Biochemist: A tryptophan near the end of the chain marks this site on Dps, the DNA starvation/stationary phase protection protein of a Dehalococcoidia bacterium. We have an 80-residue minibinder with two helices.

Target: MVTKTEILTAPVGALAAGRRAEIIAELNTNLAYLTDLHVSAKQAHWNVHGPNFVGLHGLFDTITFAARDYADLVAERVLALRGTAHGTIADVASMEEIRPFPTDEHGWEELTRAVRDRLITAAERMRLSATSTDDEQVTQDIYIEVIRGLEKWAWMLEAHLS

Starting binder: GMSEEKLKELIEMVEKSIKEDKKKIRRYKKEINDPDASSDEKKWARKLYKLDERQLKSDKAFLKLLKKELKAQQEERKRS

Co-folded model of the target and the binder:
Amino acid sequence: MVTKTEILTAPVGALAAGRRAEIIAELNTNLAYLTDLHVSAKQAHWNVHGPNFVGLHGLFDTITFAARDYADLVAERVLALRGTAHGTIADVASMEEIRPFPTDEHGWEELTRAVRDRLITAAERMRLSATSTDDEQVTQDIYIEVIRGLEKWAWMLEAHLS
Amino acid sequence: GMSEEKLKELIEMVEKSIKEDKKKIRRYKKEINDPDASSDEKKWARKLYKLDERQLKSDKAFLKLLKKELKAQQEERKRS
């Protein structure tokens, strides 16, 4: 049986295997936040009542697709570093830091807050990862670009609230 | 609905995002063509270039929607 350690000891650029494993673990944590965001924004998209003006309904769907794109980049980077991506519903559900989404909610204001808060949480979590990843700059570039997108969507949702 | 003031603020934020999208697209296009960039760097620059192209397209579509709504609100105000 090939162990996780044996897979991780194969060379990947200049990274030591232990450091690579840490980066992979952070990528997988961020993947879980993005997967949660994806399904939560889609839930909001399906259920939102109220004005469809300036596209809260459409904006939630745009966020849904963006989160999928971000998750793909993060998962593909895990594979490029010779790790295993962990993005199943069970993986997401095991993360105690992710609070329940209001699944019976239809109000545009509460759904906007719920999705905005998840965007902010995901961006803050990923920024911690980005600040500790100076030694793997491709991964850091991915984080920076995803954070820019997450913060943009949060700003757009915030404008609807205030 | 969104006030005219908030709508203008959101339009400005989307316009800023479009500028940043274009800046990143130019950066990644330059890196893709840089003979000194590693194969790995070019591969990921291509992926990020495609991400920013999709974001630019989405931002432009959203901007069009916002400007249409702003014009409608201004026309309604004039009739009042």
């Amino acid at each position: 049986m090939v162990t996780k350690t044996e897979i991780l000891t194969a060379p990947v650029g200049a990274l030591a295997a232990g450091r690579r494993a840490e980066i992979i673990a952070e990528l997988n944590t961020n993947l879980a936040y993005l997967t949660d965001l994806h399904v939560s924004a889609k839930q909001a998209h399906w259920n939102v009542h109220g004005p469809n003006f300036v596209g809260l309904h459409g904006l939630f769907d745009t966020i849904t697709f963006a989160a999928r794109d971000y998750a793909d980049l993060v998962a593909e980077r895990v594979l490029a570093l010779r790790g295993t991506a962990h993005g199943t519903i069970a993986d997401v559900a095991s993360m105690e830091e992710i609070r329940p989404f209001p699944t019976d909610e239809h109000g545009w204001e509460e759904l906007t807050r719920a999705v905005r808060d998840r965007l902010i949480t995901a961006a803050e979590r990923m920024r911690l990862s980005a600040t500790s990843t100076d030694d793997e700059q491709v991964t850091q570039d991915i984080y920076i670009e995803v954070i820019r997108g997450l913060e943009k969507w949060a700003w757009m949702l915030e404008a609807h609230l205030s | 609905g969104m006030s005219e003031e908030k709508l203008k603020e959101l339009i400005e934020m989307v316009e800023k995002s479009i500028k940043e999208d274009k800046k990143k697209i130019r950066r990644y296009k330059k890196e893709i063509n840089d003979p000194d960039a590693s194969s790995d760097e070019k591969k990921w620059a291509r992926k990020l270039y495609k991400l920013d192209e999709r974001q630019l397209k989405s931002d432009k579509a959203f901007l069009k929607l916002l400007k249409k709504e702003l014009k409608a609100q201004q026309e309604e105000r004039k009739r009042s």

Structural biologist: Every structure and outcome here is computed from modelled interfaces, not measured. Mutated residues are the binder's; the partners they touch are the target's.

Biochemist: What about valine in place of Leu7, aspartate in place of Lys47, methionine in place of Leu48 and glutamate in place of Asp52?

Structural biologist: Leu7 grazes Val54. On the second helix, Lys47 pairs with Glu76, Leu48 contacts Ile142 and Glu145, and Asp52 pairs with Arg148. This round is expected to hurt badly. No reliable pose emerges; Asp47 might repel Glu76.

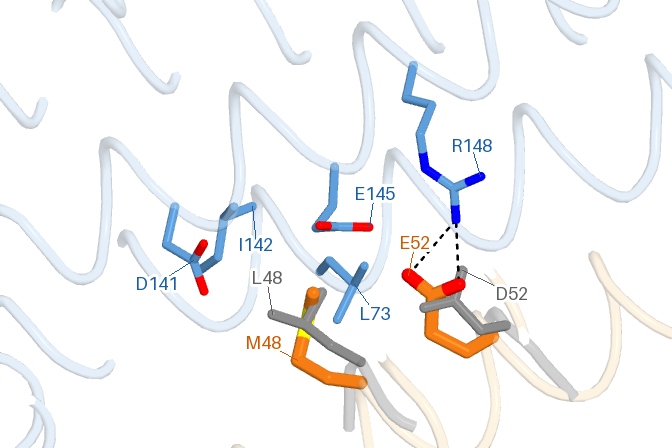
Met48 and Glu52 near Ile142, Glu145 and Arg148, with old side chains gray, new ones orange and target residues blue. Only one of the repeated predictions is pictured each time, with dashes for its possible hydrogen bonds; some don't hold up in repeat predictions, and the text doesn't count them.

Biochemist: Glycine in place of Lys6, and leucine in place of Asp52?

Structural biologist: Lys6 hydrogen-bonds to Ser162's backbone, and Asp52 lies between Arg148 and the like-charged Glu145. The pair is predicted to be harmless, without gain, so the parent sequence stays. Gly6 loses contact and Leu52 only brushes its neighbors, suggesting neither old interaction is essential.

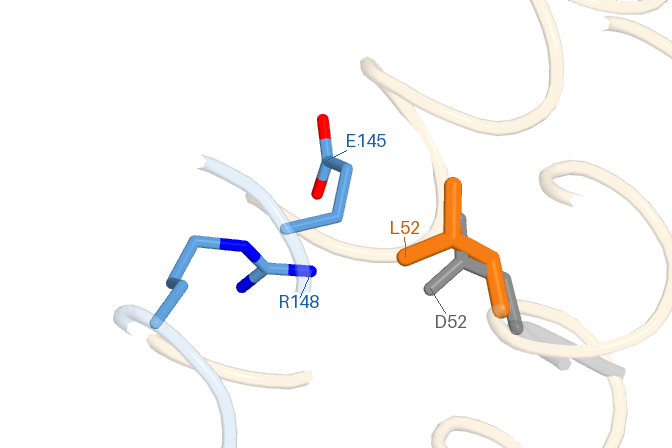
Leucine in place of Asp52, beside Glu145 and Arg148.

Biochemist: Arginine in place of Tyr28, and glutamine in place of Asp40?

Structural biologist: Tyr28, on the first helix, rests against Glu145; Asp40, on the second, pairs with Arg77. The variant comes out far behind in the prediction. Arg28 gains salt bridges to Asp141 and Glu145, which perhaps cannot repay the lost ring and Arg77 pairing.

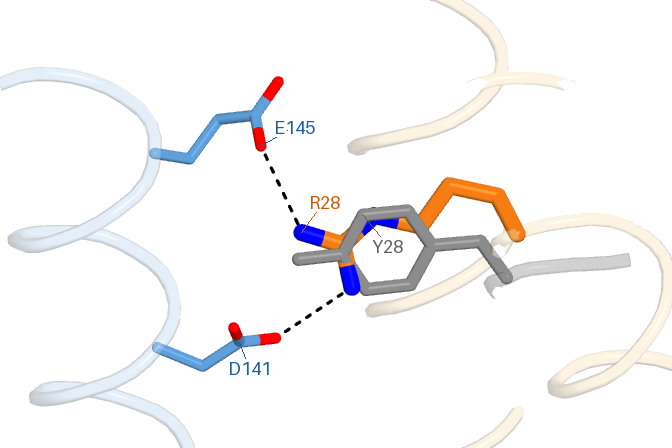
Arginine in place of Tyr28, beside Asp141 and Glu145.

Biochemist: Methionine in place of Asp21, and leucine in place of Phe62?

Structural biologist: Asp21 pairs with Arg148, and Phe62 lies against Met156. These mutations are predicted to be harmful. Met21 just reaches Lys152, while Leu62 contacts Gly58 and Leu59 instead. Either lost interaction could matter.

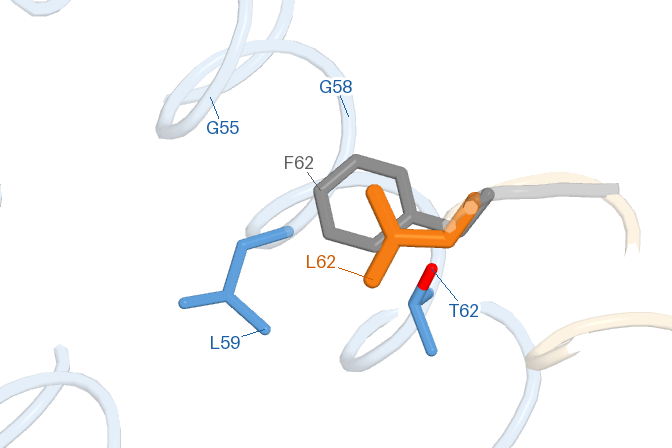
Leucine in place of Phe62, near Gly55, Gly58, Leu59 and Thr62.

Biochemist: Glutamate in place of Asp21, and isoleucine in place of Tyr28?

Structural biologist: Their partners are Arg148 and Glu145, respectively. Expect these to hurt considerably. The pose shifts, Glu21 switches to Lys152, and Ile28 finds no steady partner, possibly because it lacks tyrosine's reach.

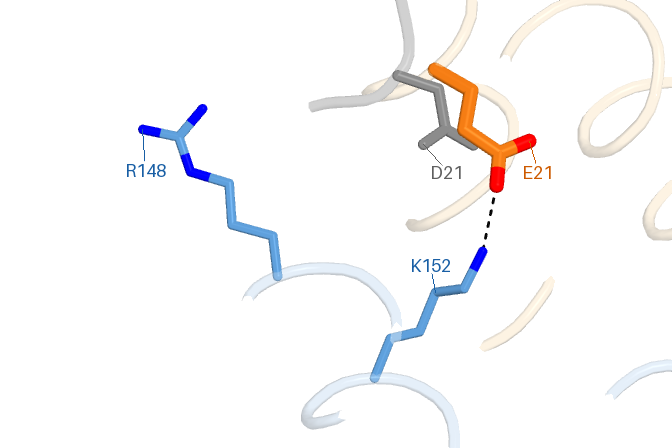
Glutamate in place of Asp21, with Arg148 and Lys152.

Biochemist: Phenylalanine in place of both Met13 and Trp44?

Structural biologist: Met13, on the first helix, touches Trp155. Trp44, on the second, sits among Glu76, Arg77, Ala80, Val138 and Ile142. This comes out ahead in the prediction and becomes the parent sequence. Phe13 contacts Lys152 as well as Trp155, and Phe44 adds Leu73 to the old contacts. Both rings may fit their nonpolar surroundings better, but their contributions are inseparable.

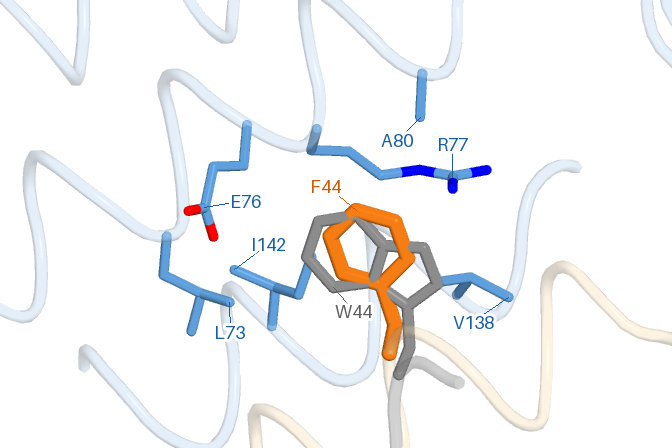
Phenylalanine in place of Trp44, among Leu73, Glu76, Arg77, Ala80, Val138 and Ile142.

Biochemist: Leucine in place of Met2, methionine in place of Leu10, isoleucine in place of Leu51 and phenylalanine in place of Asp52?

Structural biologist: Met2 touches Ala159 and His160; Leu10 covers Trp155, Met156 and Ala159; Leu51 meets Tyr70; Asp52 pairs with Arg148. The set comes out level in the prediction and is not kept. Leu2 retains His160, Met10 retains Trp155, Ile51 meets Asp69, and Phe52 contacts Glu145. New packing may offset lost salt bridges.

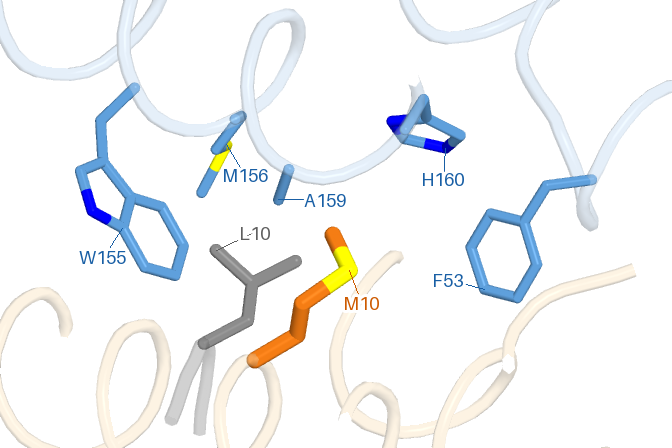
Methionine in place of Leu10, near Trp155, Met156, Ala159 and His160.

Biochemist: Tyrosine in place of Arg27, and threonine in place of Ser58?

Structural biologist: Arg27 pairs with Asp141; Ser58 skims Thr62 and Trp153. They are predicted to be neutral, leaving the parent sequence unchanged. Tyr27 loses contact, while Thr58 settles against Trp153, its extra methyl perhaps compensating.

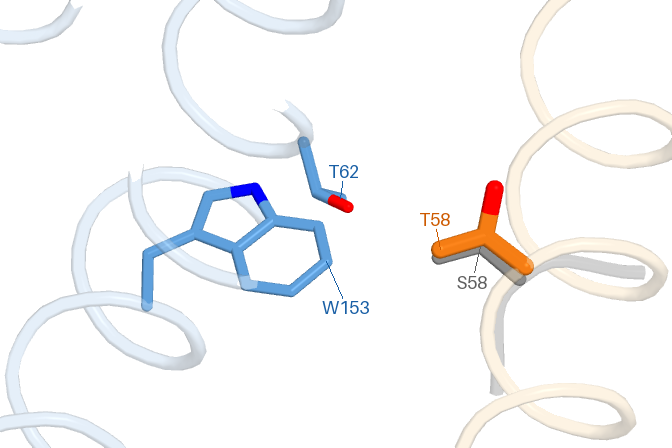
Threonine in place of Ser58, beside Thr62 and Trp153.

Biochemist: Alanine in place of Met2, and arginine in place of Glu41?

Structural biologist: Met2, in the N-terminal loop, touches Ala159 and His160, while Glu41 grazes Val138. The round is expected to hurt. Arg41 contacts Val138 and pairs with Asp141, but Ala2 touches nothing steadily, which may cost more.

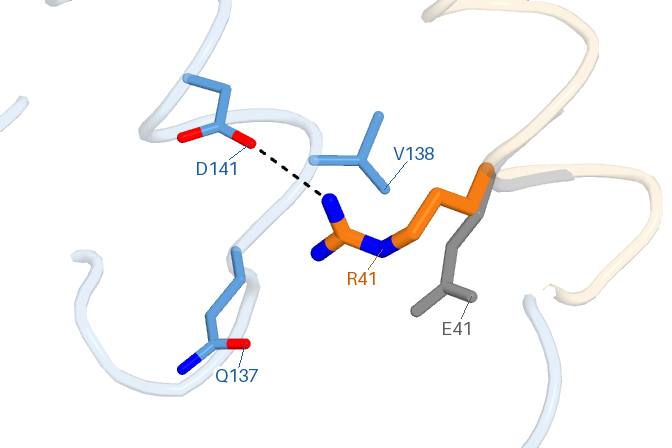
Arginine in place of Glu41, near Gln137, Val138 and Asp141.

Biochemist: Phenylalanine in place of Gly1, glycine in place of Leu7, glutamine in place of Leu10 and lysine in place of Leu48?

Structural biologist: Gly1 and Leu7 have no steady partners. Leu10 covers the Trp155 patch, and Leu48 meets Asp141, Ile142 and Glu145. This is predicted to be very harmful, with no trustworthy pose. Two nonpolar contacts turn polar, and glycine may weaken the helix.

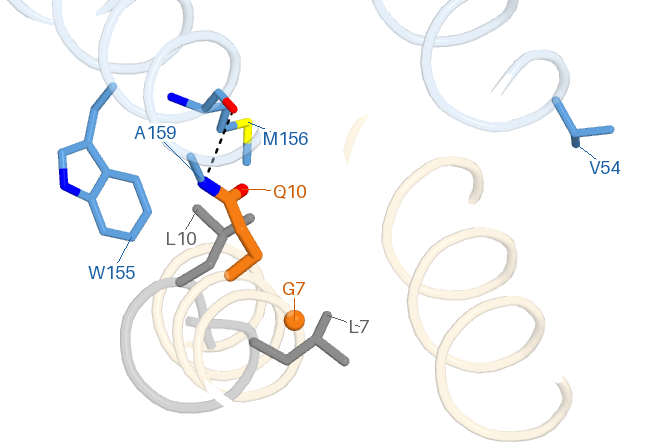
Glutamine in place of Leu10 and glycine in place of Leu7, near Val54, Trp155, Met156 and Ala159.

Biochemist: Isoleucine in place of Lys6, histidine in place of Arg27, tryptophan in place of Tyr28 and tyrosine in place of Asp40?

Structural biologist: Lys6 skims Ala159 and Ser162; the others engage Asp141, Glu145 and Arg77, respectively. The prediction puts this far behind. Placement is uncertain, though removing two salt bridges could contribute.

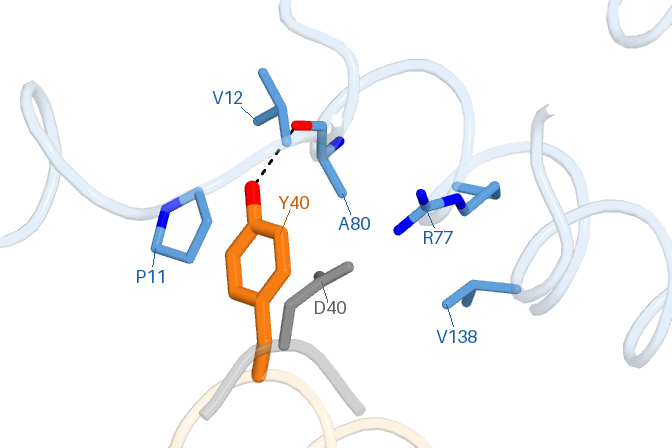
Tyrosine in place of Asp40, near Arg77, Ala80 and Val138.

Biochemist: Tryptophan in place of Leu10, aspartate in place of Phe44, glutamine in place of Asp52 and valine in place of Leu65?

Structural biologist: Leu10 lies against Trp155, Phe44 occupies the Leu73–Ile142 patch, Asp52 pairs with Arg148, and Leu65 has no steady partner. These are expected to hurt severely. No dependable pose forms; a charge on that largely nonpolar patch is one suspect.

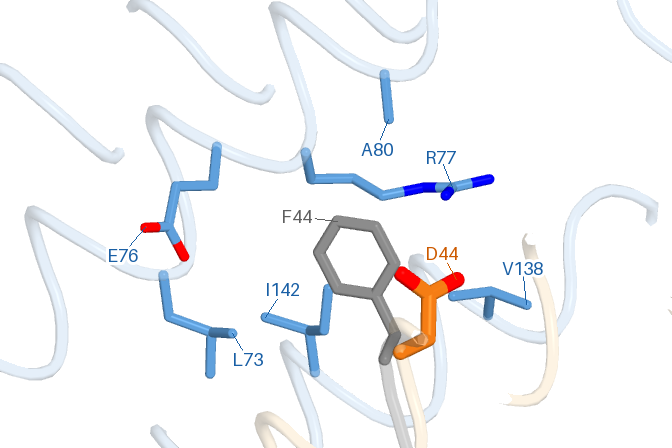
Aspartate in place of Phe44, overlaid on the earlier pose near Leu73, Glu76, Val138 and Ile142.

Biochemist: Methionine in place of both Leu10 and Leu66, glutamine in place of Glu41 and isoleucine in place of Asp59?

Structural biologist: Leu10 covers the Trp155 patch, Leu66 lacks steady contact, Glu41 grazes Val138, and Asp59 pairs with Lys152. The combination is predicted to be strongly harmful. The pose shifts: Met10 keeps only Met156, Met66 brushes Gly55, Gln41 meets Thr5, and Ile59 contacts Trp153 and Met156. Losing Asp59's salt bridge may be responsible.

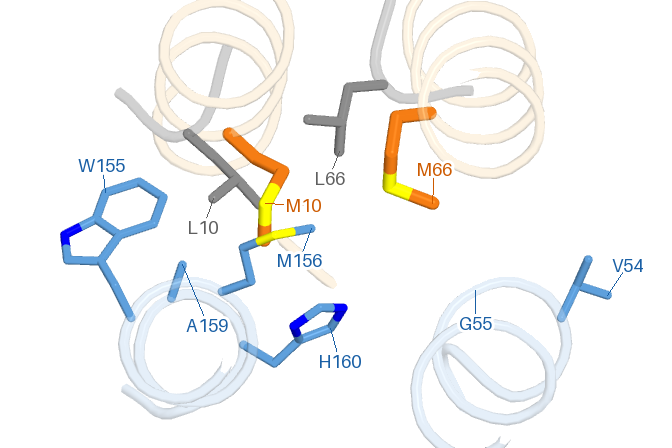
Methionine in place of Leu10 and Leu66, near Gly55, Trp155 and Met156.

Biochemist: Isoleucine in place of Leu10, and tyrosine in place of Leu66?

Structural biologist: Leu10 touches Trp155, Met156 and Ala159; Leu66 holds nothing steadily. They are predicted to be harmless but no better, so neither is kept. Ile10 preserves those contacts, and Tyr66 reaches Met156 and hydrogen-bonds to His160. Losses elsewhere may cancel that gain.

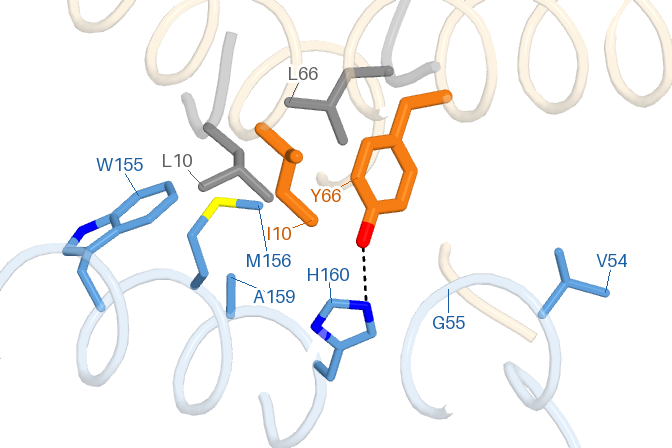
Isoleucine in place of Leu10 and tyrosine in place of Leu66, near Trp155, Met156 and His160.

Biochemist: Asparagine in place of Tyr28, and glycine in place of Lys47?

Structural biologist: Tyr28 rests on Glu145; Lys47 lies along Leu73 and pairs with Glu76. This falls far behind in the prediction, without a credible pose. Both replacements are probably too short to maintain those contacts.

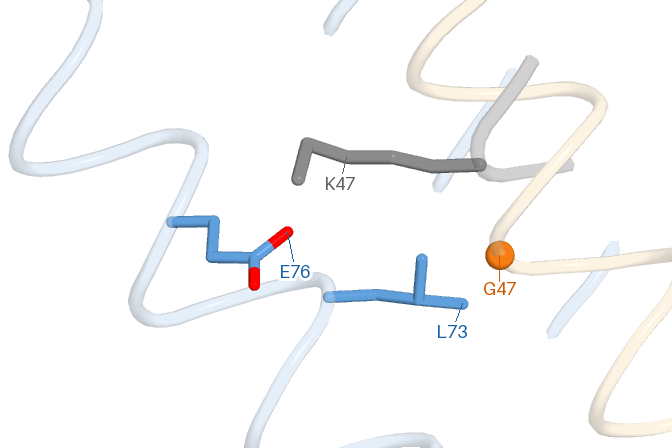
Glycine in place of Lys47, beside Leu73 and Glu76.

Biochemist: Methionine in place of Leu10, tyrosine in place of Lys43, isoleucine in place of Leu51 and phenylalanine in place of Asp52?

Structural biologist: Lys43, on the second helix, has no steady partner; the others meet Trp155, Tyr70 and Arg148, respectively. The set is expected to help and is kept. Tyr43 nestles against Val2, Thr3, Lys4 and Ile7 and hydrogen-bonds to Glu76. Met10 contacts Trp155 and Met156, Ile51 meets Asp69, and Phe52 meets Glu145. Those three appeared in a neutral round, which points toward Tyr43, although that round also changed Met2.

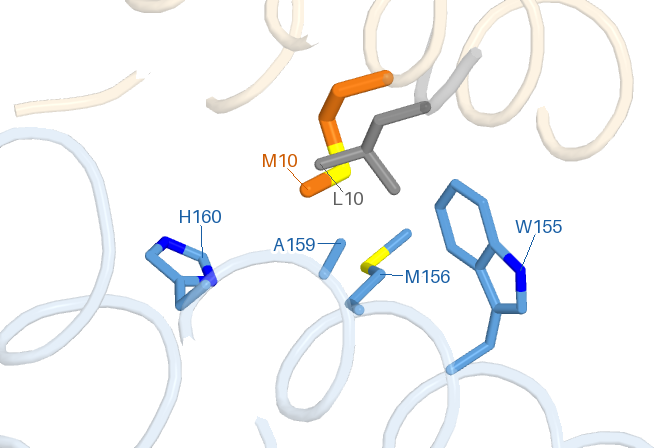
Methionine in place of Leu10, near Trp155, Met156, Ala159 and His160.

Biochemist: Which design is best overall?

Structural biologist: That one, far ahead of the start in the prediction, with a confidently modelled interface. It carries Met10, Phe13, Tyr43, Phe44, Ile51 and Phe52.

Final binder: GMSEEKLKEMIEFVEKSIKEDKKKIRRYKKEINDPDASSDEKYFARKLYKIFERQLKSDKAFLKLLKKELKAQQEERKRS

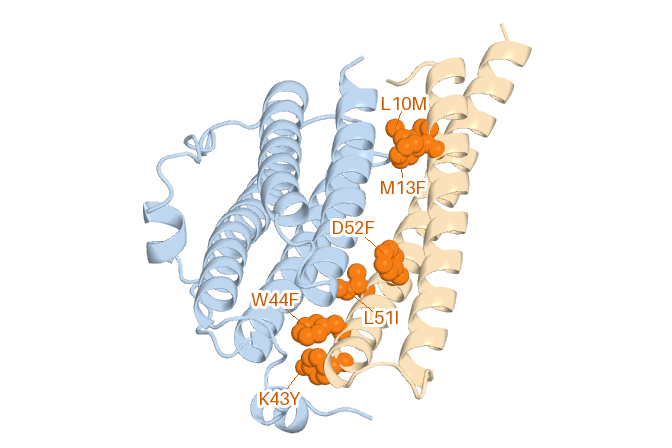
The final complex, with target pale blue, binder pale orange and changed side chains as orange spheres.

Biochemist: What does this target want?

Structural biologist: The predictions favor nonpolar side chains at binder positions 10, 13 and 62, around the target's Trp155 and Met156, and phenylalanine at 44 with leucine at 48, by its Leu73. Tyrosines suit 28, against Glu145, and 43, against the target's N-terminus. The binder's Asp40, Lys47 and Asp59 complement Arg77, Glu76 and Lys152, whereas position 52 needs no charge.

They disfavor polar replacements at 10, 44 and 48, replacing Tyr28, and removing those three salt bridges. Since every round combines mutations, each single-position preference remains an inference.